Antibody swaps against an AsnC/Lrp ligand binding domain

A surface crowded with charged side chains is well solvated, so a binder has to make up for the water it displaces. This site mixes glutamates, lysines and arginine with aliphatic residues across helices, loops and a strand. It belongs to a transcription regulator AsnC/Lrp ligand binding domain-containing protein from unclassified Acidobacteriota, and the binder is an antibody Fv. All structures and binding changes here come from a computational model, and none is measured.

Target sequence: MVEAYIFVHIRPGWAKKIVRELAELEEVATVHGCWGRPDIIAFVKVADMKKLRELVLQRFHRVEGIESTDTHIVVEL

Starting Fv: VH: EVQLVESGGGLVQPKGSLKLSCAASGFTFSGYNMNWVRQAPGKGLEWVARIFNNLFDYVTYYADSVKDRFTISRDDSQSMLYLQMNNLKTEDTAMYYCVRIKNGYWGQGTSVTVSS VL: DIQMTQSPASLSASVGETVTITCRASGNINNELAWFQQKQGKSPQLLVYNANNLADGVPSRFSGSGSGTQYSLKINSLQPEDFGSYYCQHDSSSSVTFGGGTKLEIK

The two are predicted to dock like this:
Amino acid sequence: MVEAYIFVHIRPGWAKKIVRELAELEEVATVHGCWGRPDIIAFVKVADMKKLRELVLQRFHRVEGIESTDTHIVVEL
Amino acid sequence: EVQLVESGGGLVQPKGSLKLSCAASGFTFSGYNMNWVRQAPGKGLEWVARIFNNLFDYVTYYADSVKDRFTISRDDSQSMLYLQMNNLKTEDTAMYYCVRIKNGYWGQGTSVTVSS
Amino acid sequence: DIQMTQSPASLSASVGETVTITCRASGNINNELAWFQQKQGKSPQLLVYNANNLADGVPSRFSGSGSGTQYSLKINSLQPEDFGSYYCQHDSSSSVTFGGGTKLEIK
């Protein structure tokens, strides 16, 4: 199981729609709009790194109004 | 419109086997985790099994009461969910529901009776 | 695993009354709780998700509340169509747990 925080930058005025759309994904454990940068933070879980890349490219980047993402993979310390 | 339609229920003898099917429509089936939930006559709801989607590597979980006897599976190309039930017991008698827990979608159920 | 204790097991009430059903979790579930209504002979229908959000099409006389380990479903001004069974549900990654149910009957 791989866990990550995805920082999402969006088109102004689209936050509510995008948060609702991302919340529909089974892989998204939590998602919140934020004051400041990034505009949205999503915490996600997938089976492995290949699946994480698939989630970002095939699901997140297909959402209208998302301009860019930054992926922060959770590491055990 | 989300629809889940179960089939394959019936009467079966103890220690017998039965395979349930669920046809899904109105949503992208492959994107969702899927579940079976059962309800014995006059009783409450009991979760049976879950199968995760592809991004979770199709991992499965089972209630202790059915572990090693039941197998959940899916066919994403056909939008089908299955429950293979082996070594059936009288306590497995119930209405079996196909369930997408995300947003709470339930089928109408298929009846399974395990009796001599 | 989290256990859900739902009470009361049965409840008699008249049309127009207000009733409250409770569900207690064995540990903190962070509002990850749903309420379902099941009418006789039908499959369950979602009423409330994430403890306090009404599902689409659910009348506003239904409301969910609670936090931590204690959650409630309140039905204001009961209508004839509200009689049936009610279940709370907690969903974790490895299992789904239902409360024992509450049968709401006409007095």

Numbering runs sequentially along each chain and follows no antibody scheme. Each mutant is built on and compared with the current lead, initially the starting Fv.

The heavy-chain Asn54Gln mutant, in CDR-H2, is predicted to bind less strongly than the current lead. Asparagine hydrogen-bonds to target Lys51, while the longer glutamine makes a backbone hydrogen bond to that lysine and reaches target Glu54. Bonds appear elsewhere too, but heavy-chain Phe56 and Asp57 lose packing against target Glu26 and Ala47 respectively, which may outweigh the gains.

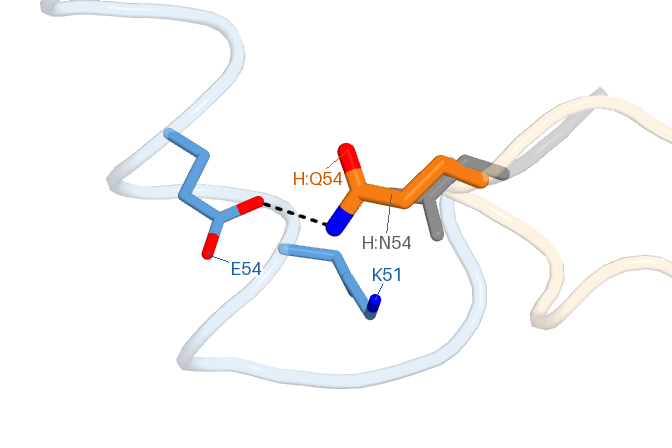
Heavy-chain Asn54Gln beside target Lys51 and Glu54, with the old side chain gray, the new one orange and target residues blue. In every panel, a dashed line is a polar contact in that particular model; the description keeps to bonds found in a majority of the models.

According to the model, heavy-chain Leu55Tyr likely diminishes binding a great deal. This CDR-H2 leucine rests against target Glu27, Lys51, Glu54 and Leu55, and its backbone bonds to that of target Ala47. Tyrosine picks up target Val46 but gives up Glu54, Leu55 and the backbone bond, suggesting that the ring fits poorly against the helix.

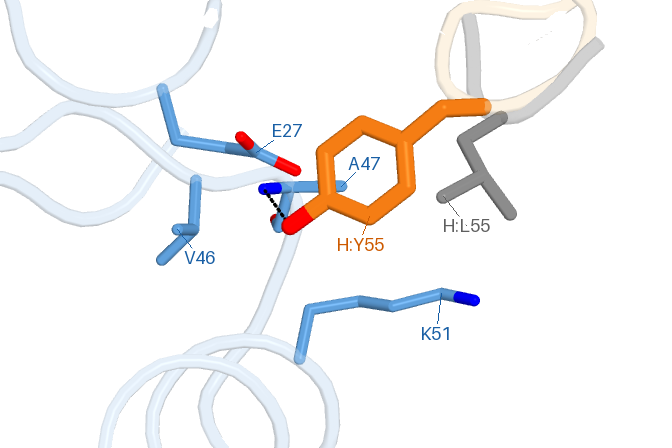
Heavy-chain Leu55Tyr with target Glu27, Val46, Ala47 and Lys51, the old binder overlaid on the new pose.

With heavy-chain Asn54Pro, predicted affinity decreases. Proline has no lasting contact to replace the bond to target Lys51, and the pose shifts. Heavy-chain Asn53 and Leu55 let go of target Glu27, and the backbone bond to target Ala47 disappears. Proline's restricted backbone probably distorts the loop.

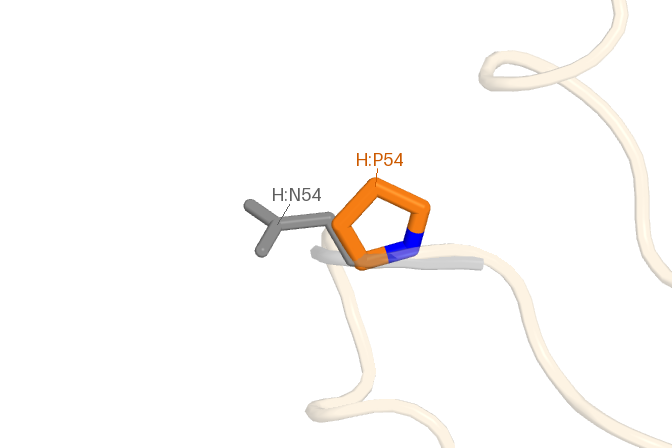
Heavy-chain Asn54Pro, the old binder overlaid on the new pose, with no target residue near enough to draw.

Heavy-chain Asn33Ile, in CDR-H1, is predicted to weaken binding sharply. Asparagine lies against target Glu26 and hydrogen-bonds to it through both backbone and side chain. The mutant cannot be placed reliably, so its contacts are unknown, but a hydrocarbon side chain has no donor to offer a carboxylate.

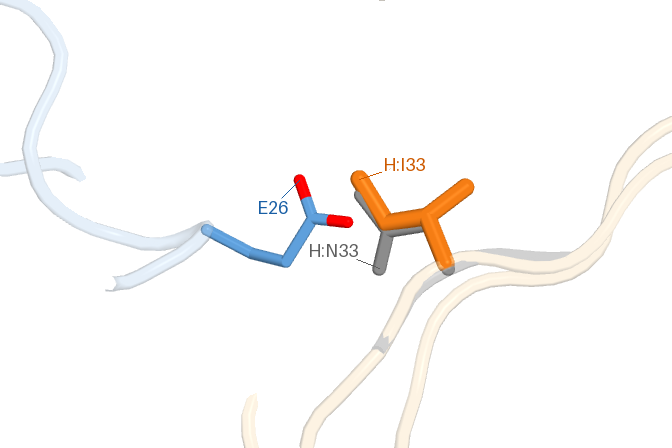
Heavy-chain Asn33Ile with target Glu26, the mutant overlaid on the earlier pose.

The heavy-chain Phe56Arg mutant is expected to bind far less strongly than the current lead. The CDR-H2 phenyl ring spreads over target Met1, Glu26, Glu27, Lys45 and Val46, of which arginine keeps only Met1 and Val46. Neighboring loop residues lose contacts as well. A flexible cation seems a poor substitute for the ring, even with glutamates nearby.

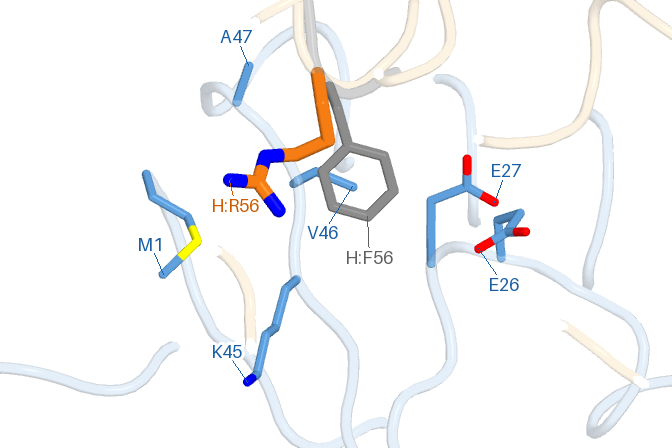
Heavy-chain Phe56Arg among target Met1, Glu26, Glu27, Lys45, Val46 and Ala47.

The model indicates that heavy-chain Tyr32Asp/Asn53His likely causes a large loss of binding. In the current lead, the CDR-H1 tyrosine leans on target Glu26 and the CDR-H2 asparagine bonds to target Glu27. No dependable pose emerges for the mutant. Aspartate could be repelled by this acidic stretch, but the effects of the swaps cannot be separated.

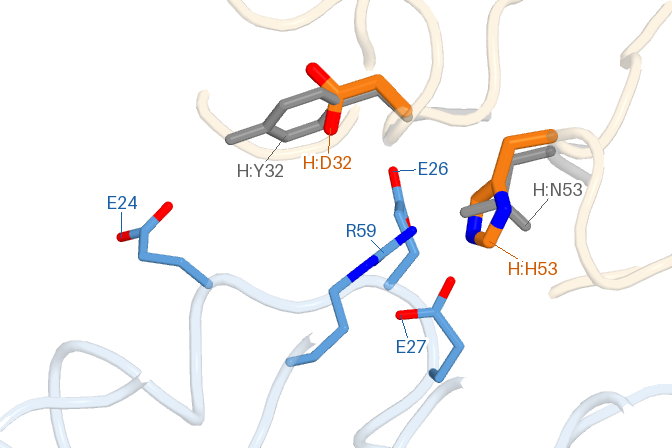
Heavy-chain Tyr32Asp/Asn53His with target Glu24, Glu26, Glu27 and Arg59, the mutant overlaid on the earlier pose.

For heavy-chain Asp57Gly, in CDR-H2, computed affinity falls. Aspartate sits against target Ala47, close to the like charge of target Asp48. Glycine removes that repulsion but only grazes Ala47, and the lost packing or added flexibility may cost more than the relief is worth.

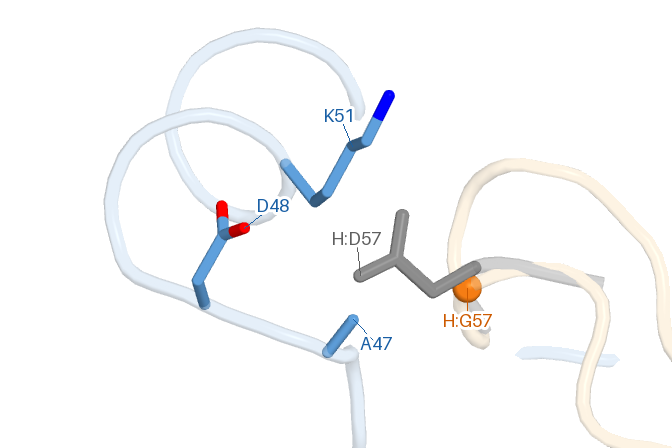
Heavy-chain Asp57Gly near target Ala47, Asp48 and Lys51.

Heavy-chain Asn53Phe is predicted to weaken binding greatly. The hydrogen bond to target Glu27 gives way to ring packing on target Glu26, and the pose moves. Heavy-chain Asn54 and Leu55 lose their bonds to target Lys51 and Ala47 respectively, so a small polar residue here appears to help seat the loop.

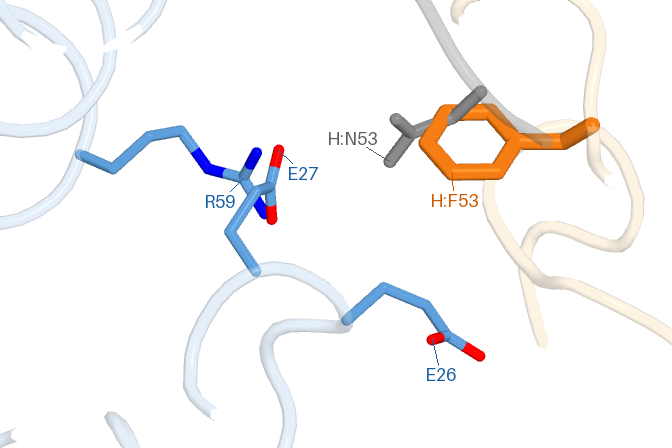
Heavy-chain Asn53Phe beside target Glu26, Glu27 and Arg59.

The heavy-chain Lys102Leu mutant, in CDR-H3, is modelled as binding much less strongly. Lysine donates a hydrogen bond to the backbone of target Ala23 and lies along target Glu24 and Glu26. The mutant's placement is too uncertain to interpret, but leucine lacks the ammonium group that presumably suits these carbonyls and acids.

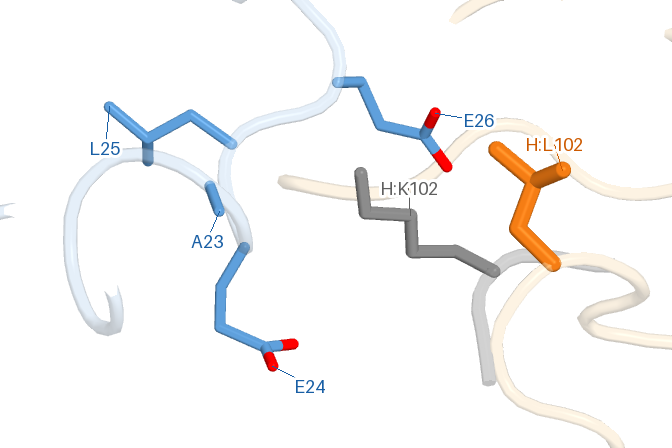
Heavy-chain Lys102Leu with target Ala23, Glu24, Leu25 and Glu26, the mutant overlaid on the earlier pose.

According to the model, heavy-chain Gly31Tyr likely enhances binding. The CDR-H1 glycine only brushes target Glu26, Glu27 and Arg59, whereas tyrosine packs against Arg59. Aromatic rings pair well with arginine, and this one probably fills unused space. The mutant becomes the current lead.

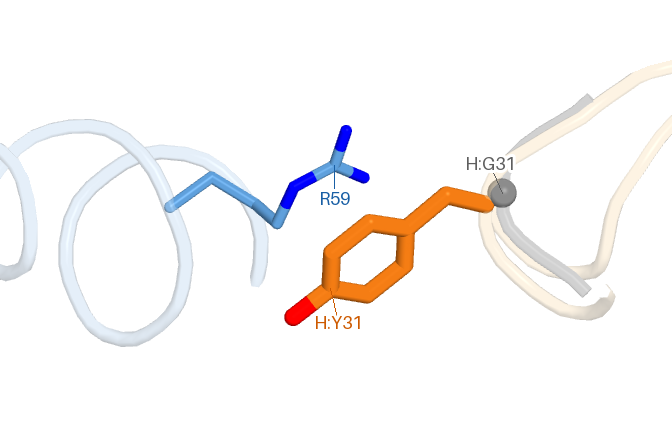
Heavy-chain Gly31Tyr beside target Arg59.

With heavy-chain Phe56Tyr, predicted affinity drops steeply. The ring keeps target Glu27 but leaves Met1, Glu26, Lys45 and Val46 for Ala47 and Lys51, and the tyrosine bonds to the Ala47 backbone. Heavy-chain Asn54 loses its bonds to target Lys51, and heavy-chain Tyr32 moves from target Glu26 to Glu24. In this setting, the new contacts apparently do not repay the rearrangement.

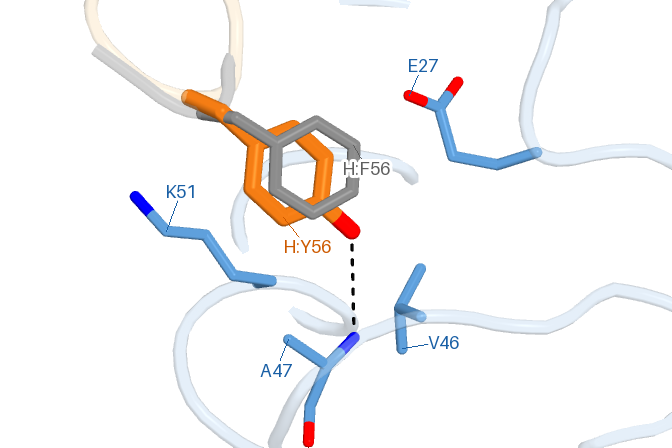
Heavy-chain Phe56Tyr with target Glu27, Val46, Ala47 and Lys51, the old binder overlaid on the new pose.

Heavy-chain Tyr32His is predicted to weaken binding. Histidine retains the packing on target Glu26 and adds a hydrogen bond to it, so the local contacts do not explain the result. The cost may lie in CDR-H2, which gains contact with target Arg59 but loses bonds to target Lys51 and Ala47 and packing on Met1.

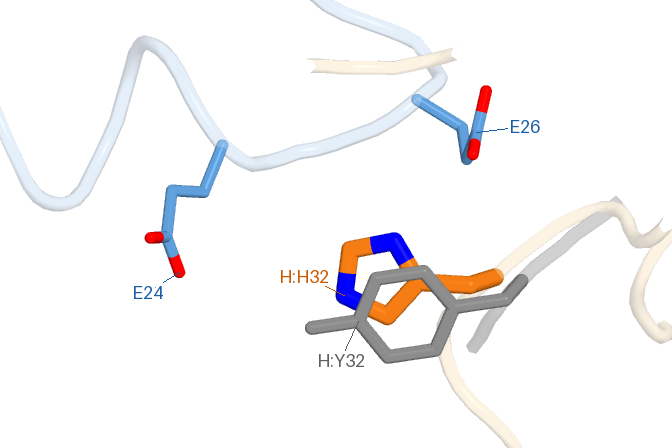
Heavy-chain Tyr32His near target Glu24 and Glu26.

The heavy-chain Arg100Leu mutant, in CDR-H3, is expected to bind far less strongly than the current lead. Neither side chain touches the target consistently. Elsewhere, heavy-chain Lys102 gains a bond to the backbone of target Leu25, and light-chain Asp56 forms a salt bridge with target Arg20. These gains leave the loss unexplained.

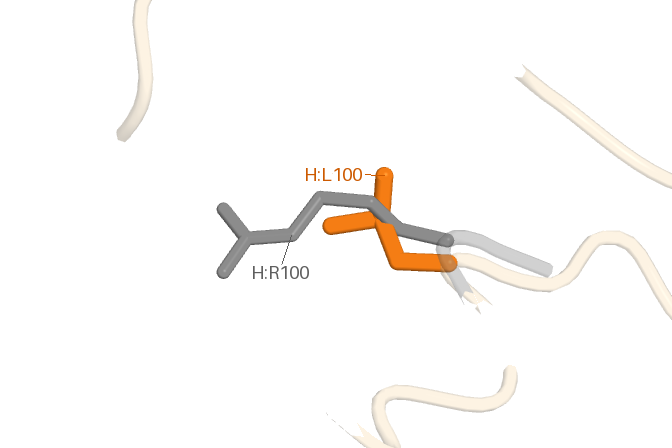
Heavy-chain Arg100Leu, with no target residue near enough to draw.

The model indicates that heavy-chain Tyr32Val/Phe56Tyr likely enhances binding. Valine only skims target Glu24 and Glu26, while the new tyrosine again lies against target Glu27, Ala47 and Lys51 and bonds to the Ala47 backbone. The pose shifts, with heavy-chain Thr28 now hydrogen-bonding to target Glu24 and heavy-chain Tyr31 to target Glu21. In exchange, heavy-chain Asn33 loses its side-chain bond to target Glu26, and heavy-chain Asn54 its bonds to target Lys51.

Since Phe56Tyr alone fares badly, the smaller valine may let CDR-H1 settle into a pose that accommodates it. Valine is not tested alone, however. Both swaps are carried into the current lead.

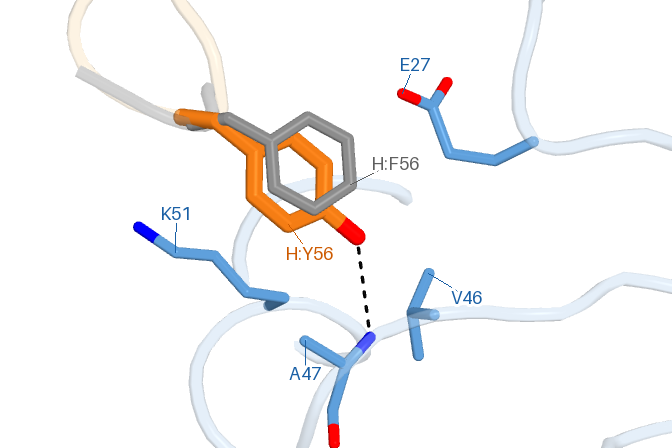
The heavy-chain Phe56Tyr swap with target Glu27, Val46, Ala47 and Lys51, the old binder overlaid on the new pose.

For heavy-chain Leu55Phe, computed affinity decreases. Leucine now contacts target Glu27, Glu54, Leu55 and Gln58. Phenylalanine trades Gln58 for packing on target Lys51 and Arg59, keeping a backbone bond to Lys51. Meanwhile heavy-chain Tyr31 loses its packing on target Glu21 and Arg59, and heavy-chain Thr28 its backbone bond to target Glu24. The larger ring may compete with CDR-H1 for the arginine.

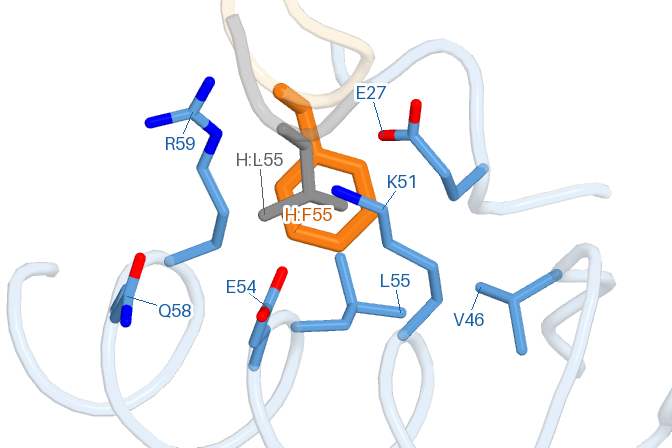
Heavy-chain Leu55Phe among target Glu27, Val46, Lys51, Glu54, Leu55, Gln58 and Arg59.

Heavy-chain Tyr56Ile is predicted to weaken binding severely. Isoleucine keeps target Lys51 but loses Glu27 and Ala47, including the hydrogen bond. A salt bridge from light-chain Glu32 to target Lys45 also goes. The branched side chain likely lacks the reach and flat face that this patch calls for.

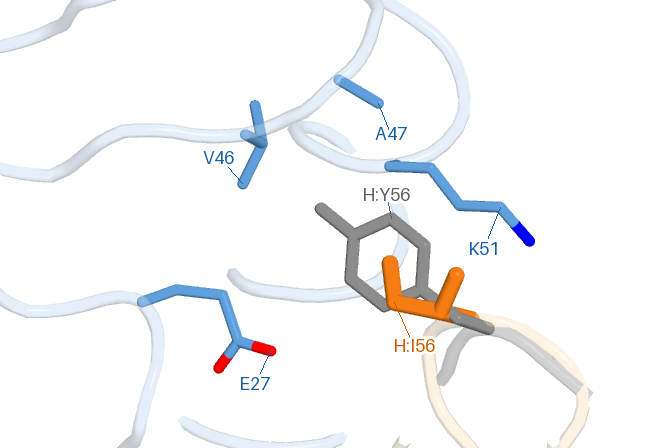
Heavy-chain Tyr56Ile beside target Glu27, Val46, Ala47 and Lys51.

Made again on the current lead, the heavy-chain Arg100Leu mutant is predicted to bind more strongly. Arginine has no persistent target contact, leucine just reaches target Glu26, and heavy-chain Asn53 gains a hydrogen bond to target Arg59. The benefit is probably indirect, and the reversal suggests that it depends on the setting created by Tyr32Val/Phe56Tyr. The swap joins the current lead.

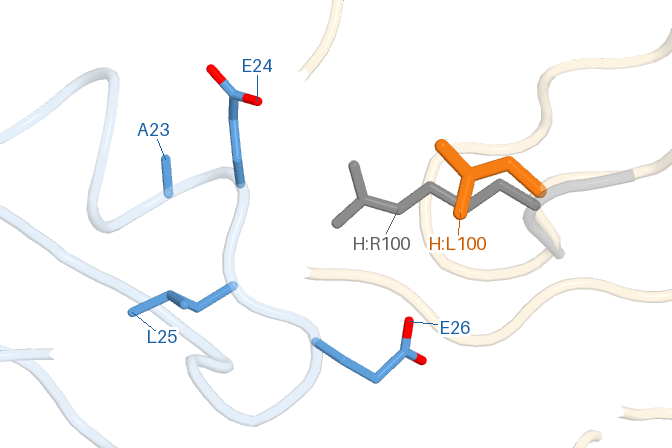
Heavy-chain Arg100Leu near target Ala23, Glu24, Leu25 and Glu26.

According to the model, heavy-chain Tyr31Phe likely diminishes binding. Phenylalanine preserves the packing on target Glu24, Leu25 and Arg59 and the backbone pairing with target Glu26, but it neither bonds to nor packs against target Glu21. Heavy-chain Asn53 also loses its bond to target Arg59. The hydroxyl therefore appears to contribute beyond what the ring provides.

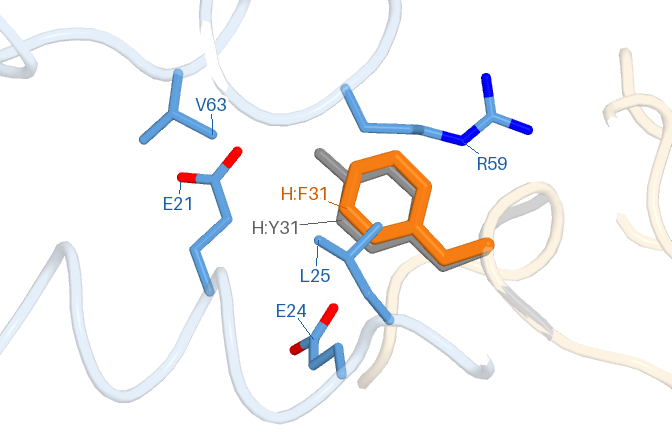
Heavy-chain Tyr31Phe among target Glu21, Glu24, Leu25, Arg59 and Val63.

The best design overall carries heavy-chain Gly31Tyr/Tyr32Val/Phe56Tyr/Arg100Leu. It is predicted to bind far more strongly than the starting Fv, and its interface is modelled with confidence.

Final Fv: VH: EVQLVESGGGLVQPKGSLKLSCAASGFTFSYVNMNWVRQAPGKGLEWVARIFNNLYDYVTYYADSVKDRFTISRDDSQSMLYLQMNNLKTEDTAMYYCVLIKNGYWGQGTSVTVSS VL: DIQMTQSPASLSASVGETVTITCRASGNINNELAWFQQKQGKSPQLLVYNANNLADGVPSRFSGSGSGTQYSLKINSLQPEDFGSYYCQHDSSSSVTFGGGTKLEIK

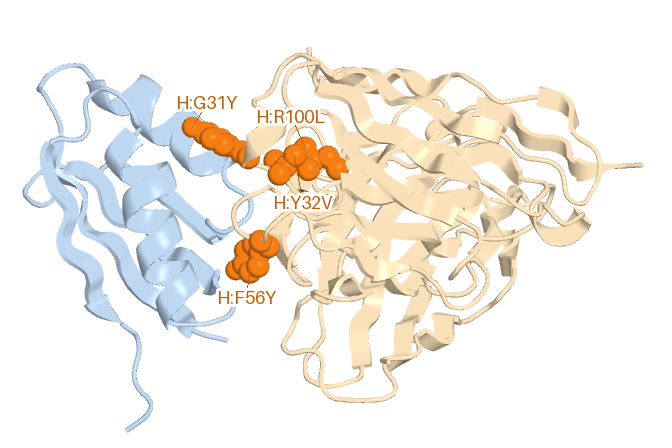
The whole final complex, with the target pale blue, the binder pale orange and the side chains that differ from the start as orange spheres.

The predictions favor a binder that meets the target loop from Leu25 to Val28 with hydrogen-bond donors. Heavy-chain Asn33 holds target Glu26 by a backbone bond and packing, heavy-chain Asn53 bonds to target Glu27 and Arg59, and heavy-chain Lys102 bonds to the backbones of target Leu25 and Val28. Further support comes from heavy-chain Thr28 on target Glu24, heavy-chain Asn54 on target Arg59 and light-chain Glu32 on target Lys45.

For packing, they favor tyrosine at heavy-chain 31, with its ring on target Arg59 and its hydroxyl toward target Glu21, leucine at heavy-chain 55 and an aromatic ring at heavy-chain 56. Tyrosine at 56 is favored only alongside heavy-chain Val32, and heavy-chain Leu100 only once that pair is present, so a swap rejected in one background can deserve another try.

On the heavy chain, the predictions argue against hydrophobic replacements at 33, 53 and 102, glutamine or proline at 54, aromatics at 55, arginine or isoleucine at 56, and glycine at 57. They also caution against gaining a local contact at the expense of those made by neighboring residues.